# Point mutations in a minibinder against the bacterial ribonuclease P protein

The starting design was a 94-residue minibinder that lay with its second and third helices against the protein component of bacterial ribonuclease P. All structures were modelled, and each outcome reflects a computed assessment of the interface, with no affinity measured.

Target sequence: MLAKKFRLTGGKDFKNVEVNGKTFQSANFGIAYLDKKDVGPPRFAFVVSTKISKEAVDRNTIKRHISETVRLMVNEVKEGYDVVFLAKPSIMRCPADEIAREVRIAVRASGITK

Starting binder sequence: MTLKEMYEKLLEYLNAGDTEGTLELGKEIADTVHEMLDEAEDEDVKDLFDNALNLAREALLDFMRAKSEEDLKEVGEVLKAGGEAAVEAEEAAQ

Co-folded model of the target and the binder:
Amino acid sequence: MLAKKFRLTGGKDFKNVEVNGKTFQSANFGIAYLDKKDVGPPRFAFVVSTKISKEAVDRNTIKRHISETVRLMVNEVKEGYDVVFLAKPSIMRCPADEIAREVRIAVRASGITK
Amino acid sequence: MTLKEMYEKLLEYLNAGDTEGTLELGKEIADTVHEMLDEAEDEDVKDLFDNALNLAREALLDFMRAKSEEDLKEVGEVLKAGGEAAVEAEEAAQ
Repeated sequence: MLAKKFRLTGGKDFKNVEVNGKTFQSANFGIAYLDKKDVGPPRFAFVVSTKISKEAVDRNTIKRHISETVRLMVNEVKEGYDVVFLAKPSIMRCPADEIAREVRIAVRASGITK
Repeated sequence: MTLKEMYEKLLEYLNAGDTEGTLELGKEIADTVHEMLDEAEDEDVKDLFDNALNLAREALLDFMRAKSEEDLKEVGEVLKAGGEAAVEAEEAAQ
């Protein structure tokens, strides 16, 4: 699990990313991100919809694959960003190592890295 | 107010068409669940609150994007699942 300082907190801040953020679309997920223009650490949320799987274990497994990859690269992400990963249904057919590779590529391609 | 009572109230707002009440209480529920996640010491309990938080966030996203009565019915179903998950997490924390 990501360290507490990197977890997106606050329902207001979560809503702000949806309303005011930019998006980057990858094959198996989208990334919504917002530059708060502060010097705090980047913060992340991971959403896997019940429309992707009704099984909580499936959704938790997917979230962990994404969050573990983010944890390993968190120091590459710019300060001041709030970031939300939104899984797509296709992720259910994606092996864990391919999810991890896609996360690394997408985070770098989205422009939120240092 | 308990998480169960908060979810029951949220469903009342949703069913009454109270957009402002739904958004504000939905954000408050997500904040409350997140605090409980952060305070939990047992990893299995943390996982249960994480599931509840995921459902609360899904419901918020779906509500903000809802354009039809059918969309709002789906939001209600996600909120019901979220309430059940939150109660399960609280019971596990005891």

Binder helix 2 ran along the target's N-terminal stretch, from Lys4 to Gly11. Helix 3 presented Asp47, Asp50 and Asn51 to target Arg64, Lys63 and Arg59, respectively, and Asn54 and Glu58 to the target loop spanning Val48 to Lys51. Binder Arg57, Leu61, Met64 and Arg65 covered the area around target Phe14, Lys15 and Glu18.

Each variant was compared with its parent sequence, the best design up to that point.

## 1. Asn51His

Asn51His sharply reduced predicted binding. In the parent sequence, this helix 3 asparagine hydrogen-bonded to target Arg59, whereas the variant could not be placed reliably on the target. The bulkier imidazole ring may have fitted poorly beside the arginine.

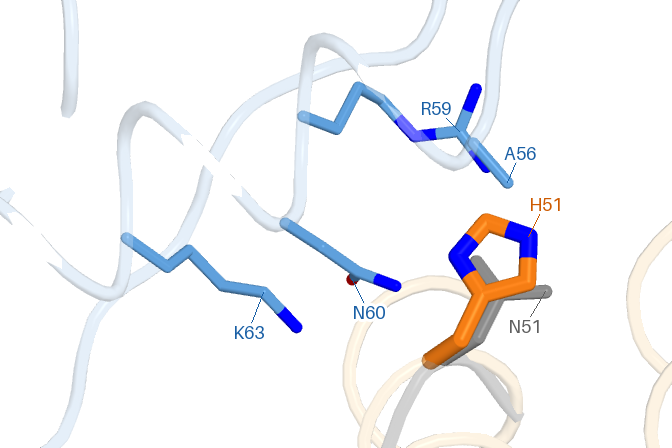
Asn51His near target Arg59, Asn60 and Lys63, with the variant overlaid on the earlier pose (old side chain gray, new orange, target residues blue). The close-ups each come from a single predicted structure, whose polar contacts are dashed; the text counts only contacts that most of the models share.

## 2. Arg65Met

Predicted affinity was much lower with Arg65Met. Methionine could not keep the salt bridge from helix 3 to target Glu18, and no dependable binding mode emerged. Without a pose, it was unclear whether the lost charge or the methionine itself was responsible.

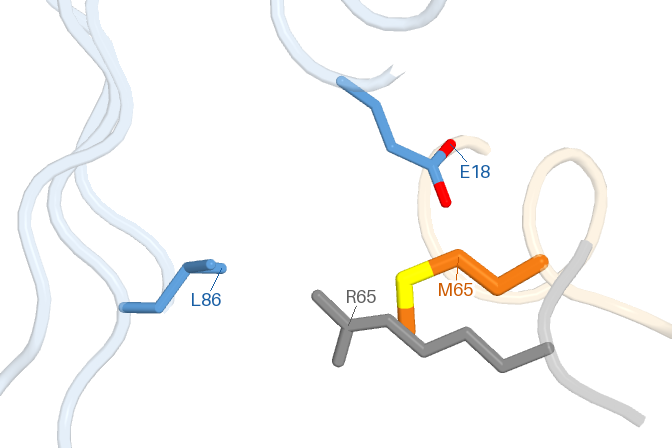
Arg65Met beside target Glu18 and Leu86.

## 3. Glu58Pro

Glu58Pro caused a large decrease in predicted affinity. From helix 3, the glutamate had hydrogen-bonded to target Ser49 and Thr50, including the Thr50 backbone, and formed a salt bridge with Lys51. Proline offers none of this chemistry and tends to distort helices, either of which could explain why the complex was not modelled with confidence.

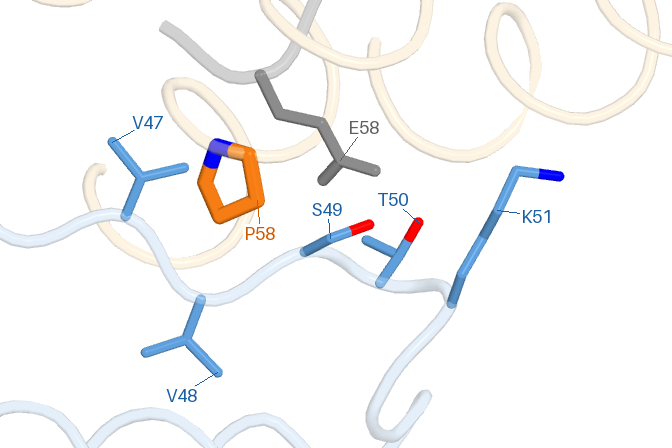
Glu58Pro with target Ser49, Thr50 and Lys51.

## 4. Asp31Gly + Leu37Tyr

Together, Asp31Gly + Leu37Tyr greatly reduced predicted binding. In helix 2, Asp31 had rested against target Gly10 and hydrogen-bonded to the Gly11 backbone, while Leu37 had no consistent partner. The variant's position was uncertain. Glycine removed the bonding side chain and may have loosened the helix, but its effect could not be separated from that of the tyrosine.

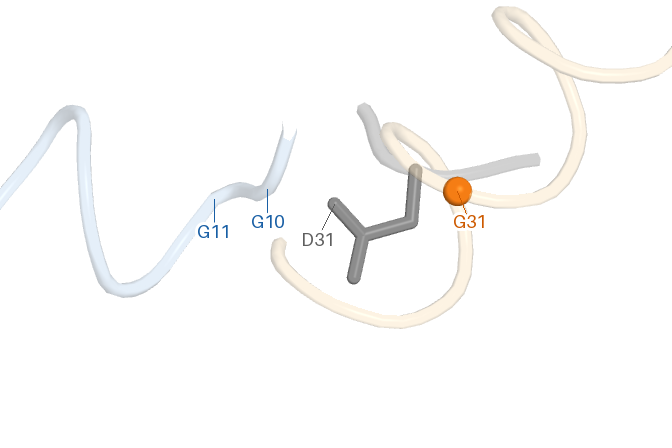
Asp31Gly near target Gly10 and Gly11, with the variant overlaid on the earlier pose.

## 5. Glu58Arg

With Glu58Arg, predicted affinity fell steeply. The mutation put a positive charge where helix 3 had engaged target Ser49, Thr50 and Lys51, and no reliable pose remained. Because arginine suits helices well, this result and the proline variant together suggested that the carboxylate itself mattered.

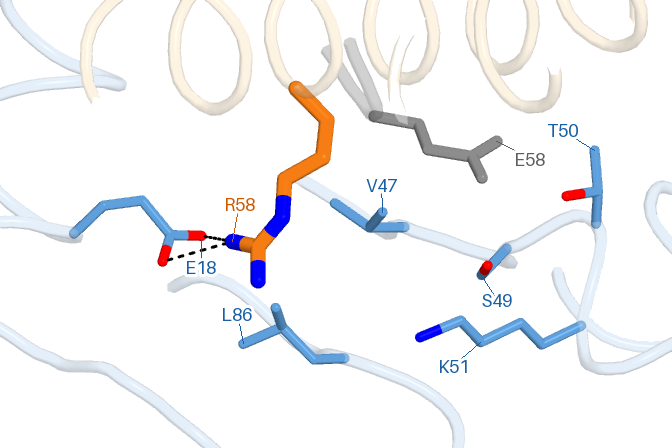
Glu58Arg with target Ser49, Thr50, Lys51 and their neighbours.

## 6. Asn51Ile

Asn51Ile gave a far lower predicted affinity. The branched, nonpolar side chain could not hydrogen-bond to target Arg59, and the binder's placement was again unresolved. Taken with histidine, this pointed to a preference for a compact polar residue at this helix 3 site.

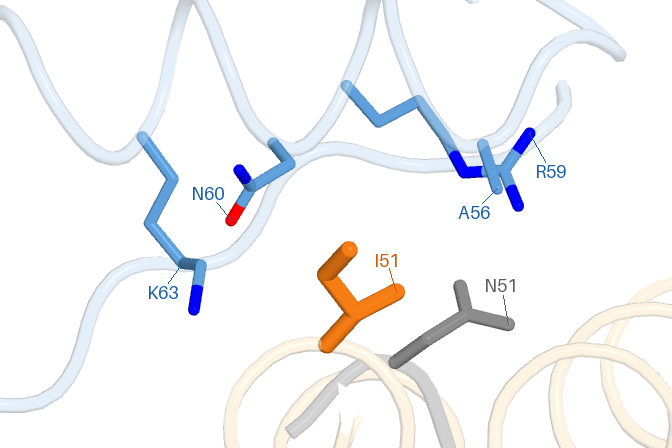
Asn51Ile near target Ala56, Arg59, Asn60 and Lys63.

## 7. His34Asn

His34Asn improved predicted binding. In helix 2, the histidine had lain against target Thr9, whereas the asparagine hydrogen-bonded to target Arg7. Binder Leu23 gained contact with target Gly11, Lys12 and Lys15. Binder Asp31 left target Gly10, and binder Lys27 moved away from Gly11 and the like-charged Lys15. The smaller amide may have let the helix settle more favorably. This variant became the parent sequence.

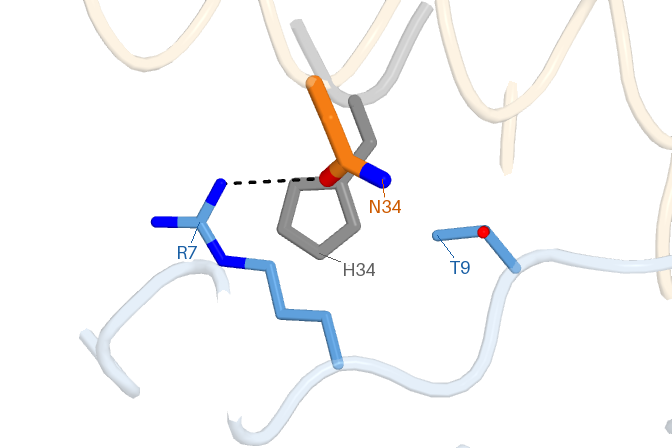
His34Asn with target Arg7 and Thr9, the old binder overlaid on the new pose.

## 8. Lys27Ile

Predicted affinity increased greatly with Lys27Ile. The helix 2 lysine had touched target Gly10, while isoleucine nestled against Gly11, Lys12 and Lys15, and binder Leu23 withdrew from the first two. Binder Asp31 hydrogen-bonded to the target Gly11 backbone, binder Asn34 met target Thr9, and binder Asp38 added a salt bridge to target Lys4. Removing a positive charge near the target's lysines, while supplying a nonpolar surface for their aliphatic stems, probably helped. The mutation was carried forward.

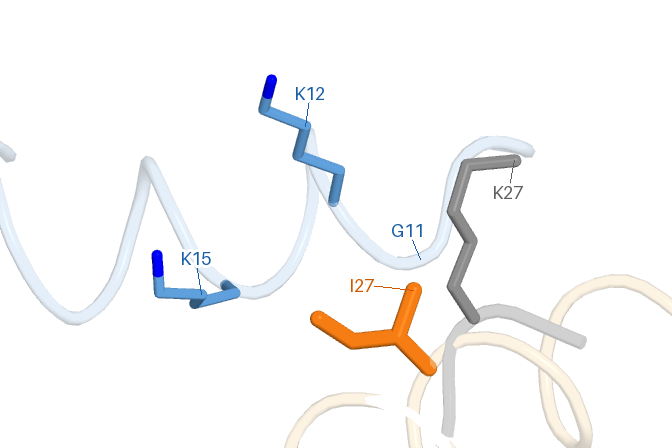
Lys27Ile with target Gly11, Lys12 and Lys15, the old binder overlaid on the new pose.

## 9. Leu60Val

Leu60Val markedly reduced predicted binding. Leucine had reached from helix 3 to target Phe14, but valine made no persistent contact. Its shorter reach, and perhaps the weaker helix preference of a β-branched residue, may account for the difference.

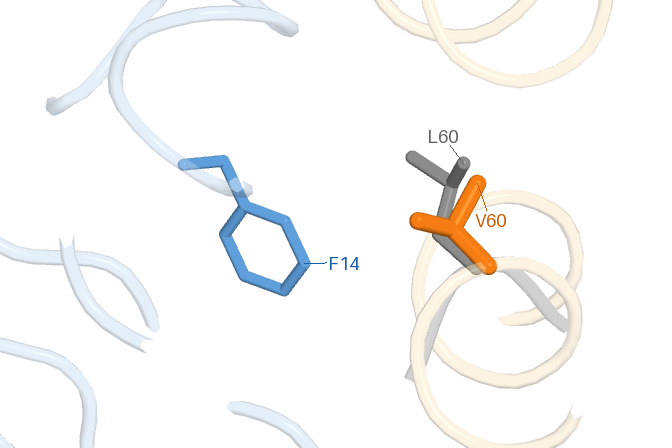
Leu60Val opposite target Phe14.

## 10. Arg57Leu + Met64Glu

For Arg57Leu + Met64Glu, both in helix 3, predicted affinity was far lower. Leu57 still touched target Phe14 but lacked the arginine's hydrogen bond to the Leu8 backbone and its contact with Val47. Glu64 stayed against target Lys15 but lost Glu18, whose charge it may have repelled. Binder Leu61 also lost target Phe14 and Val47, and binder Ile27 lost target Lys15. Either mutation could have disturbed this patch.

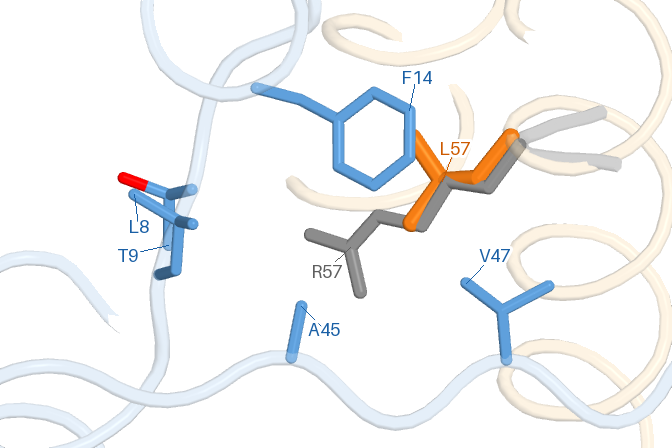
Arg57Leu among target Leu8, Phe14 and Val47.

## 11. Asp38Tyr + Asp47Glu

Asp38Tyr + Asp47Glu lowered predicted affinity. In helix 2, tyrosine remained against target Lys4 but gave up the salt bridges to Lys4 and Arg7. In helix 3, Glu47 preserved the pairing with target Arg64. Binder Asn34 exchanged packing against target Thr9 for a hydrogen bond to its backbone. The bulky ring or the longer acid may have fitted less well, but neither was tested alone.

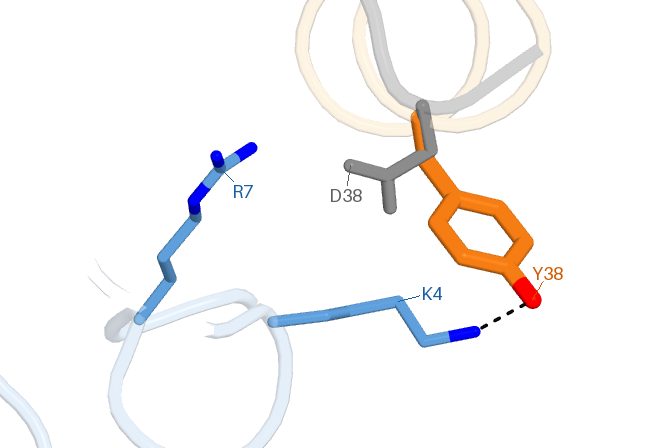
Asp38Tyr beside target Lys4 and Arg7.

## 12. Ala30Ile + Asn51Asp

Predicted binding was improved by Ala30Ile + Asn51Asp. In helix 2, isoleucine reached target Gly11, which alanine had not consistently touched. In helix 3, aspartate turned the hydrogen bond to target Arg59 into a salt bridge. Binder Asn34 bonded to the target Thr9 backbone and binder Asp50 met target Met1, although some packing against target Lys15 and Val47 was lost. Covering the glycine and complementing the arginine were both plausible contributions. The pair was carried into the parent sequence.

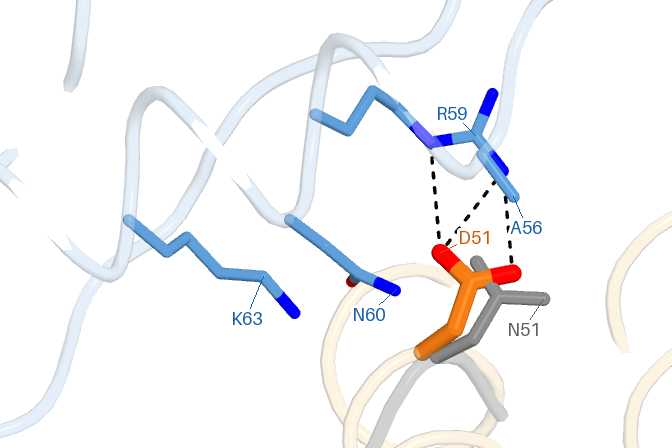
Asn51Asp with target Arg59 and nearby Ala56, Asn60 and Lys63.

## 13. Leu37Asp + Asn54Val

Leu37Asp + Asn54Val decreased predicted affinity by a wide margin. In helix 2, aspartate lost the leucine's contact with target Met1. In helix 3, valine touched target Val48 but could not hydrogen-bond to its backbone as asparagine had, and it no longer met Lys63. The bridge from binder Asp38 to target Arg7 also disappeared. An unsatisfied backbone group was one possible cost, though the individual effects were unresolved.

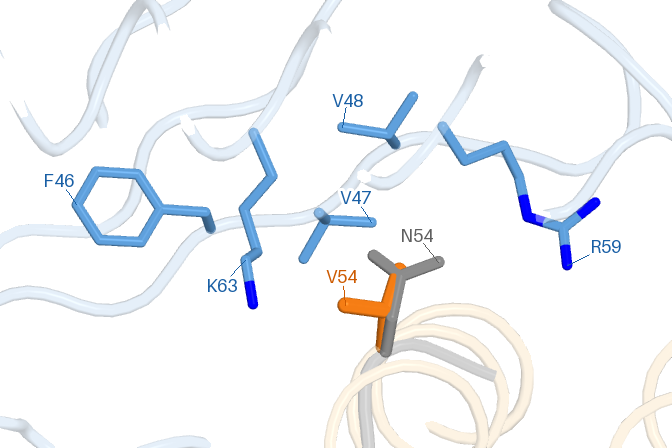
Asn54Val near target Val48, Arg59 and Lys63.

## 14. Leu60Met

Leu60Met left predicted binding essentially unchanged. In this parent sequence, the helix 3 leucine only grazed target Gly11, Phe14 and Lys15. Methionine lay more fully against the latter two, and binder Leu61 regained target Val47, without evident benefit. Alongside the valine result, this suggested that a longer nonpolar side chain without β-branching sufficed. Leucine was retained.

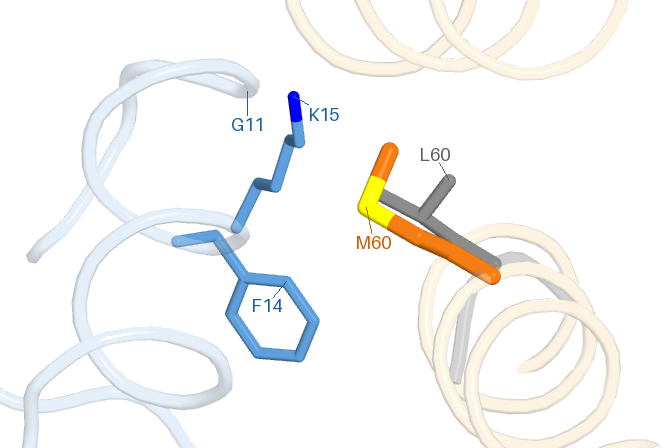
Leu60Met with target Gly11, Phe14 and Lys15.

## 15. Asp50Ser

Predicted affinity was about the same with Asp50Ser. Serine replaced the salt bridge from helix 3 to target Lys63 with a hydrogen bond, and the bond from the binder backbone to that lysine persisted. Contacts with target Met1 were lost, while the backbone of binder Asp47 bonded to target Asn60. A small polar group appeared adequate, and the parent sequence was kept.

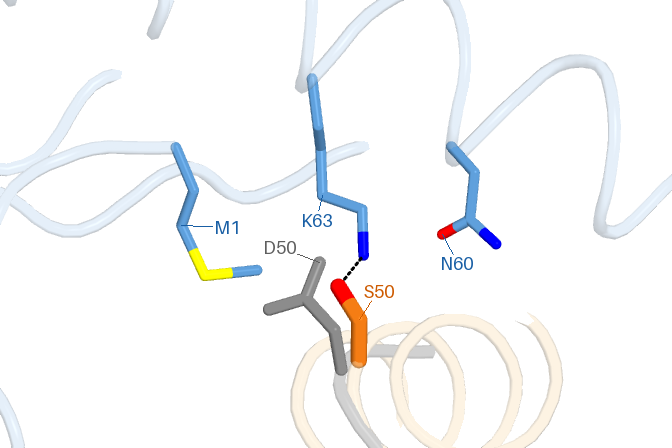
Asp50Ser near target Met1, Asn60 and Lys63.

## 16. Arg65Ala

Arg65Ala had no appreciable effect on predicted binding and was not adopted. Alanine gave up the salt bridge to target Glu18, while nearby in helix 3, Leu60 and Leu61 gained contact with target Phe14 and Val47, respectively. The bridge thus seemed dispensable here. The contacts did not explain why methionine had fared so poorly, although it was tested in the starting design.

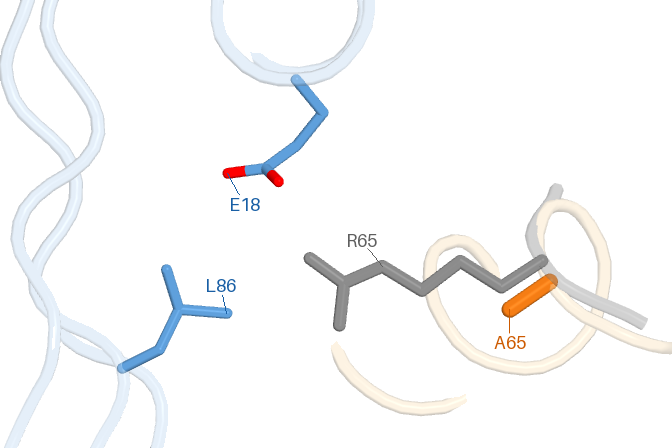
Arg65Ala beside target Glu18 and Leu86.

## 17. Ile30Arg

Ile30Arg strongly reduced predicted binding. Arginine only brushed target Gly11, where isoleucine had fitted closely. Along helix 2, Ile27 lost target Gly11 and Lys12, and Asp31 lost its hydrogen bond to the Gly11 backbone. Binder Glu43 and Lys46 met target Met1, with Lys46 also approaching the like-charged target Arg7. A long, positive side chain probably pushed helix 2 away from this basic patch.

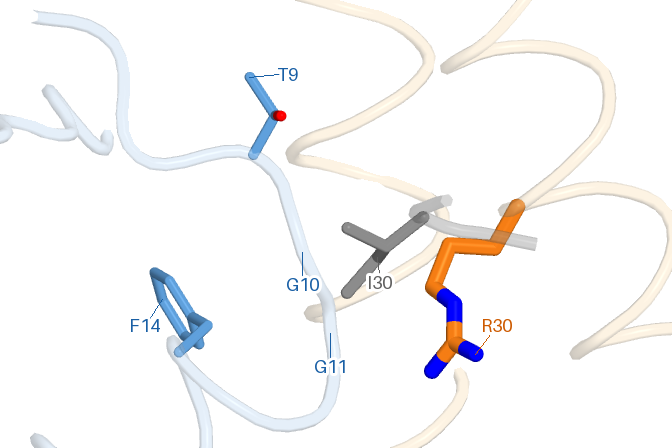
Ile30Arg opposite target Thr9, Gly10, Gly11 and Phe14.

## 18. Asp51Asn

The reversion Asp51Asn left predicted affinity effectively unchanged. The salt bridge from helix 3 to target Arg59 became a hydrogen bond again, and binder Asp50 lost target Met1. Because this variant kept Ile30, it implied that Ala30Ile supplied most of the gain in variant 12. Aspartate stayed in the parent sequence.

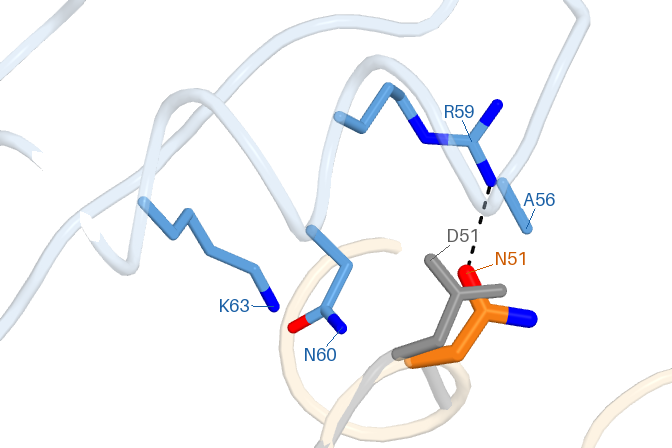
Asp51Asn with target Arg59, Asn60 and Lys63.

## 19. Asp38Ala + Asp47Asn

With Asp38Ala + Asp47Asn, predicted binding was about unchanged. In helix 2, alanine gave up the salt bridges to target Lys4 and Arg7, while in helix 3, asparagine hydrogen-bonded to target Arg64 in place of a salt bridge. Binder Ile27 regained target Lys15, and contacts with target Met1 were lost. Neither charge appeared essential, so side-chain size was the likelier problem in variant 11. The pair was not adopted.

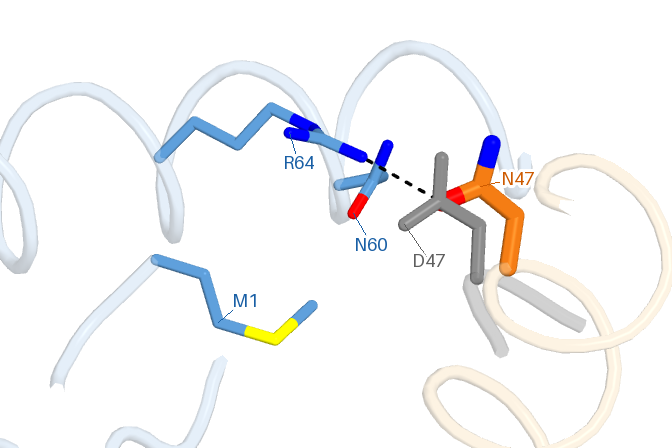
Asp47Asn near target Met1, Asn60 and Arg64.

## Final design

The best design was variant 12, which carried Lys27Ile + Ala30Ile + His34Asn + Asn51Asp. Its interface was modelled with confidence, and its predicted affinity was far higher than that of the starting design.

Final binder sequence: MTLKEMYEKLLEYLNAGDTEGTLELGIEIIDTVNEMLDEAEDEDVKDLFDDALNLAREALLDFMRAKSEEDLKEVGEVLKAGGEAAVEAEEAAQ

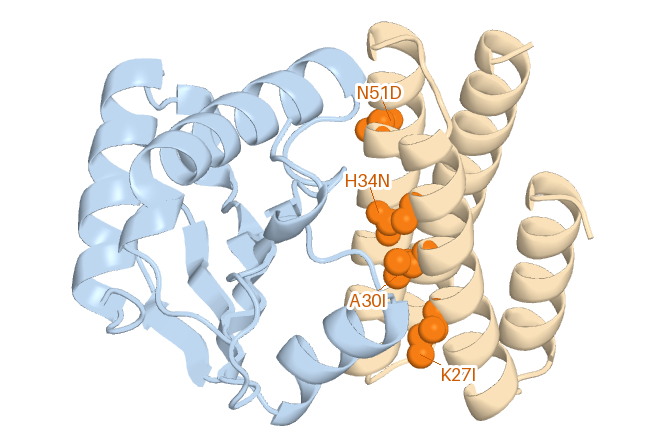
The final complex, with the target pale blue, the binder pale orange and side chains that differ from the start as orange spheres.

## What the predictions favored against this target

The clearest gains came from helix 2. The predictions favored isoleucine at binder positions 27 and 30, covering target Gly11 and Lys12, and asparagine over histidine at 34, beside target Thr9. Positive charge was disfavored at 27 and 30.

In helix 3, they favored glutamate at 58 for target Ser49 to Lys51, asparagine or aspartate at 51 for target Arg59, and leucine or methionine at 60 near target Phe14. Binder Asp31, Asn54 and Arg57, which bonded to the target backbone, also appeared worth keeping, as did Leu37 and Met64, although each was changed only as part of a pair. The salt bridges from binder positions 38, 47, 50 and 65 could be given up for small neutral residues at little predicted cost.

The predictions argued against histidine or isoleucine at 51, proline or arginine at 58, valine at 60 and, in the starting design, methionine at 65. Overall, they favored close nonpolar packing around target Gly11 and Phe14, supported by well-fitted polar groups, over the accumulation of charge pairs.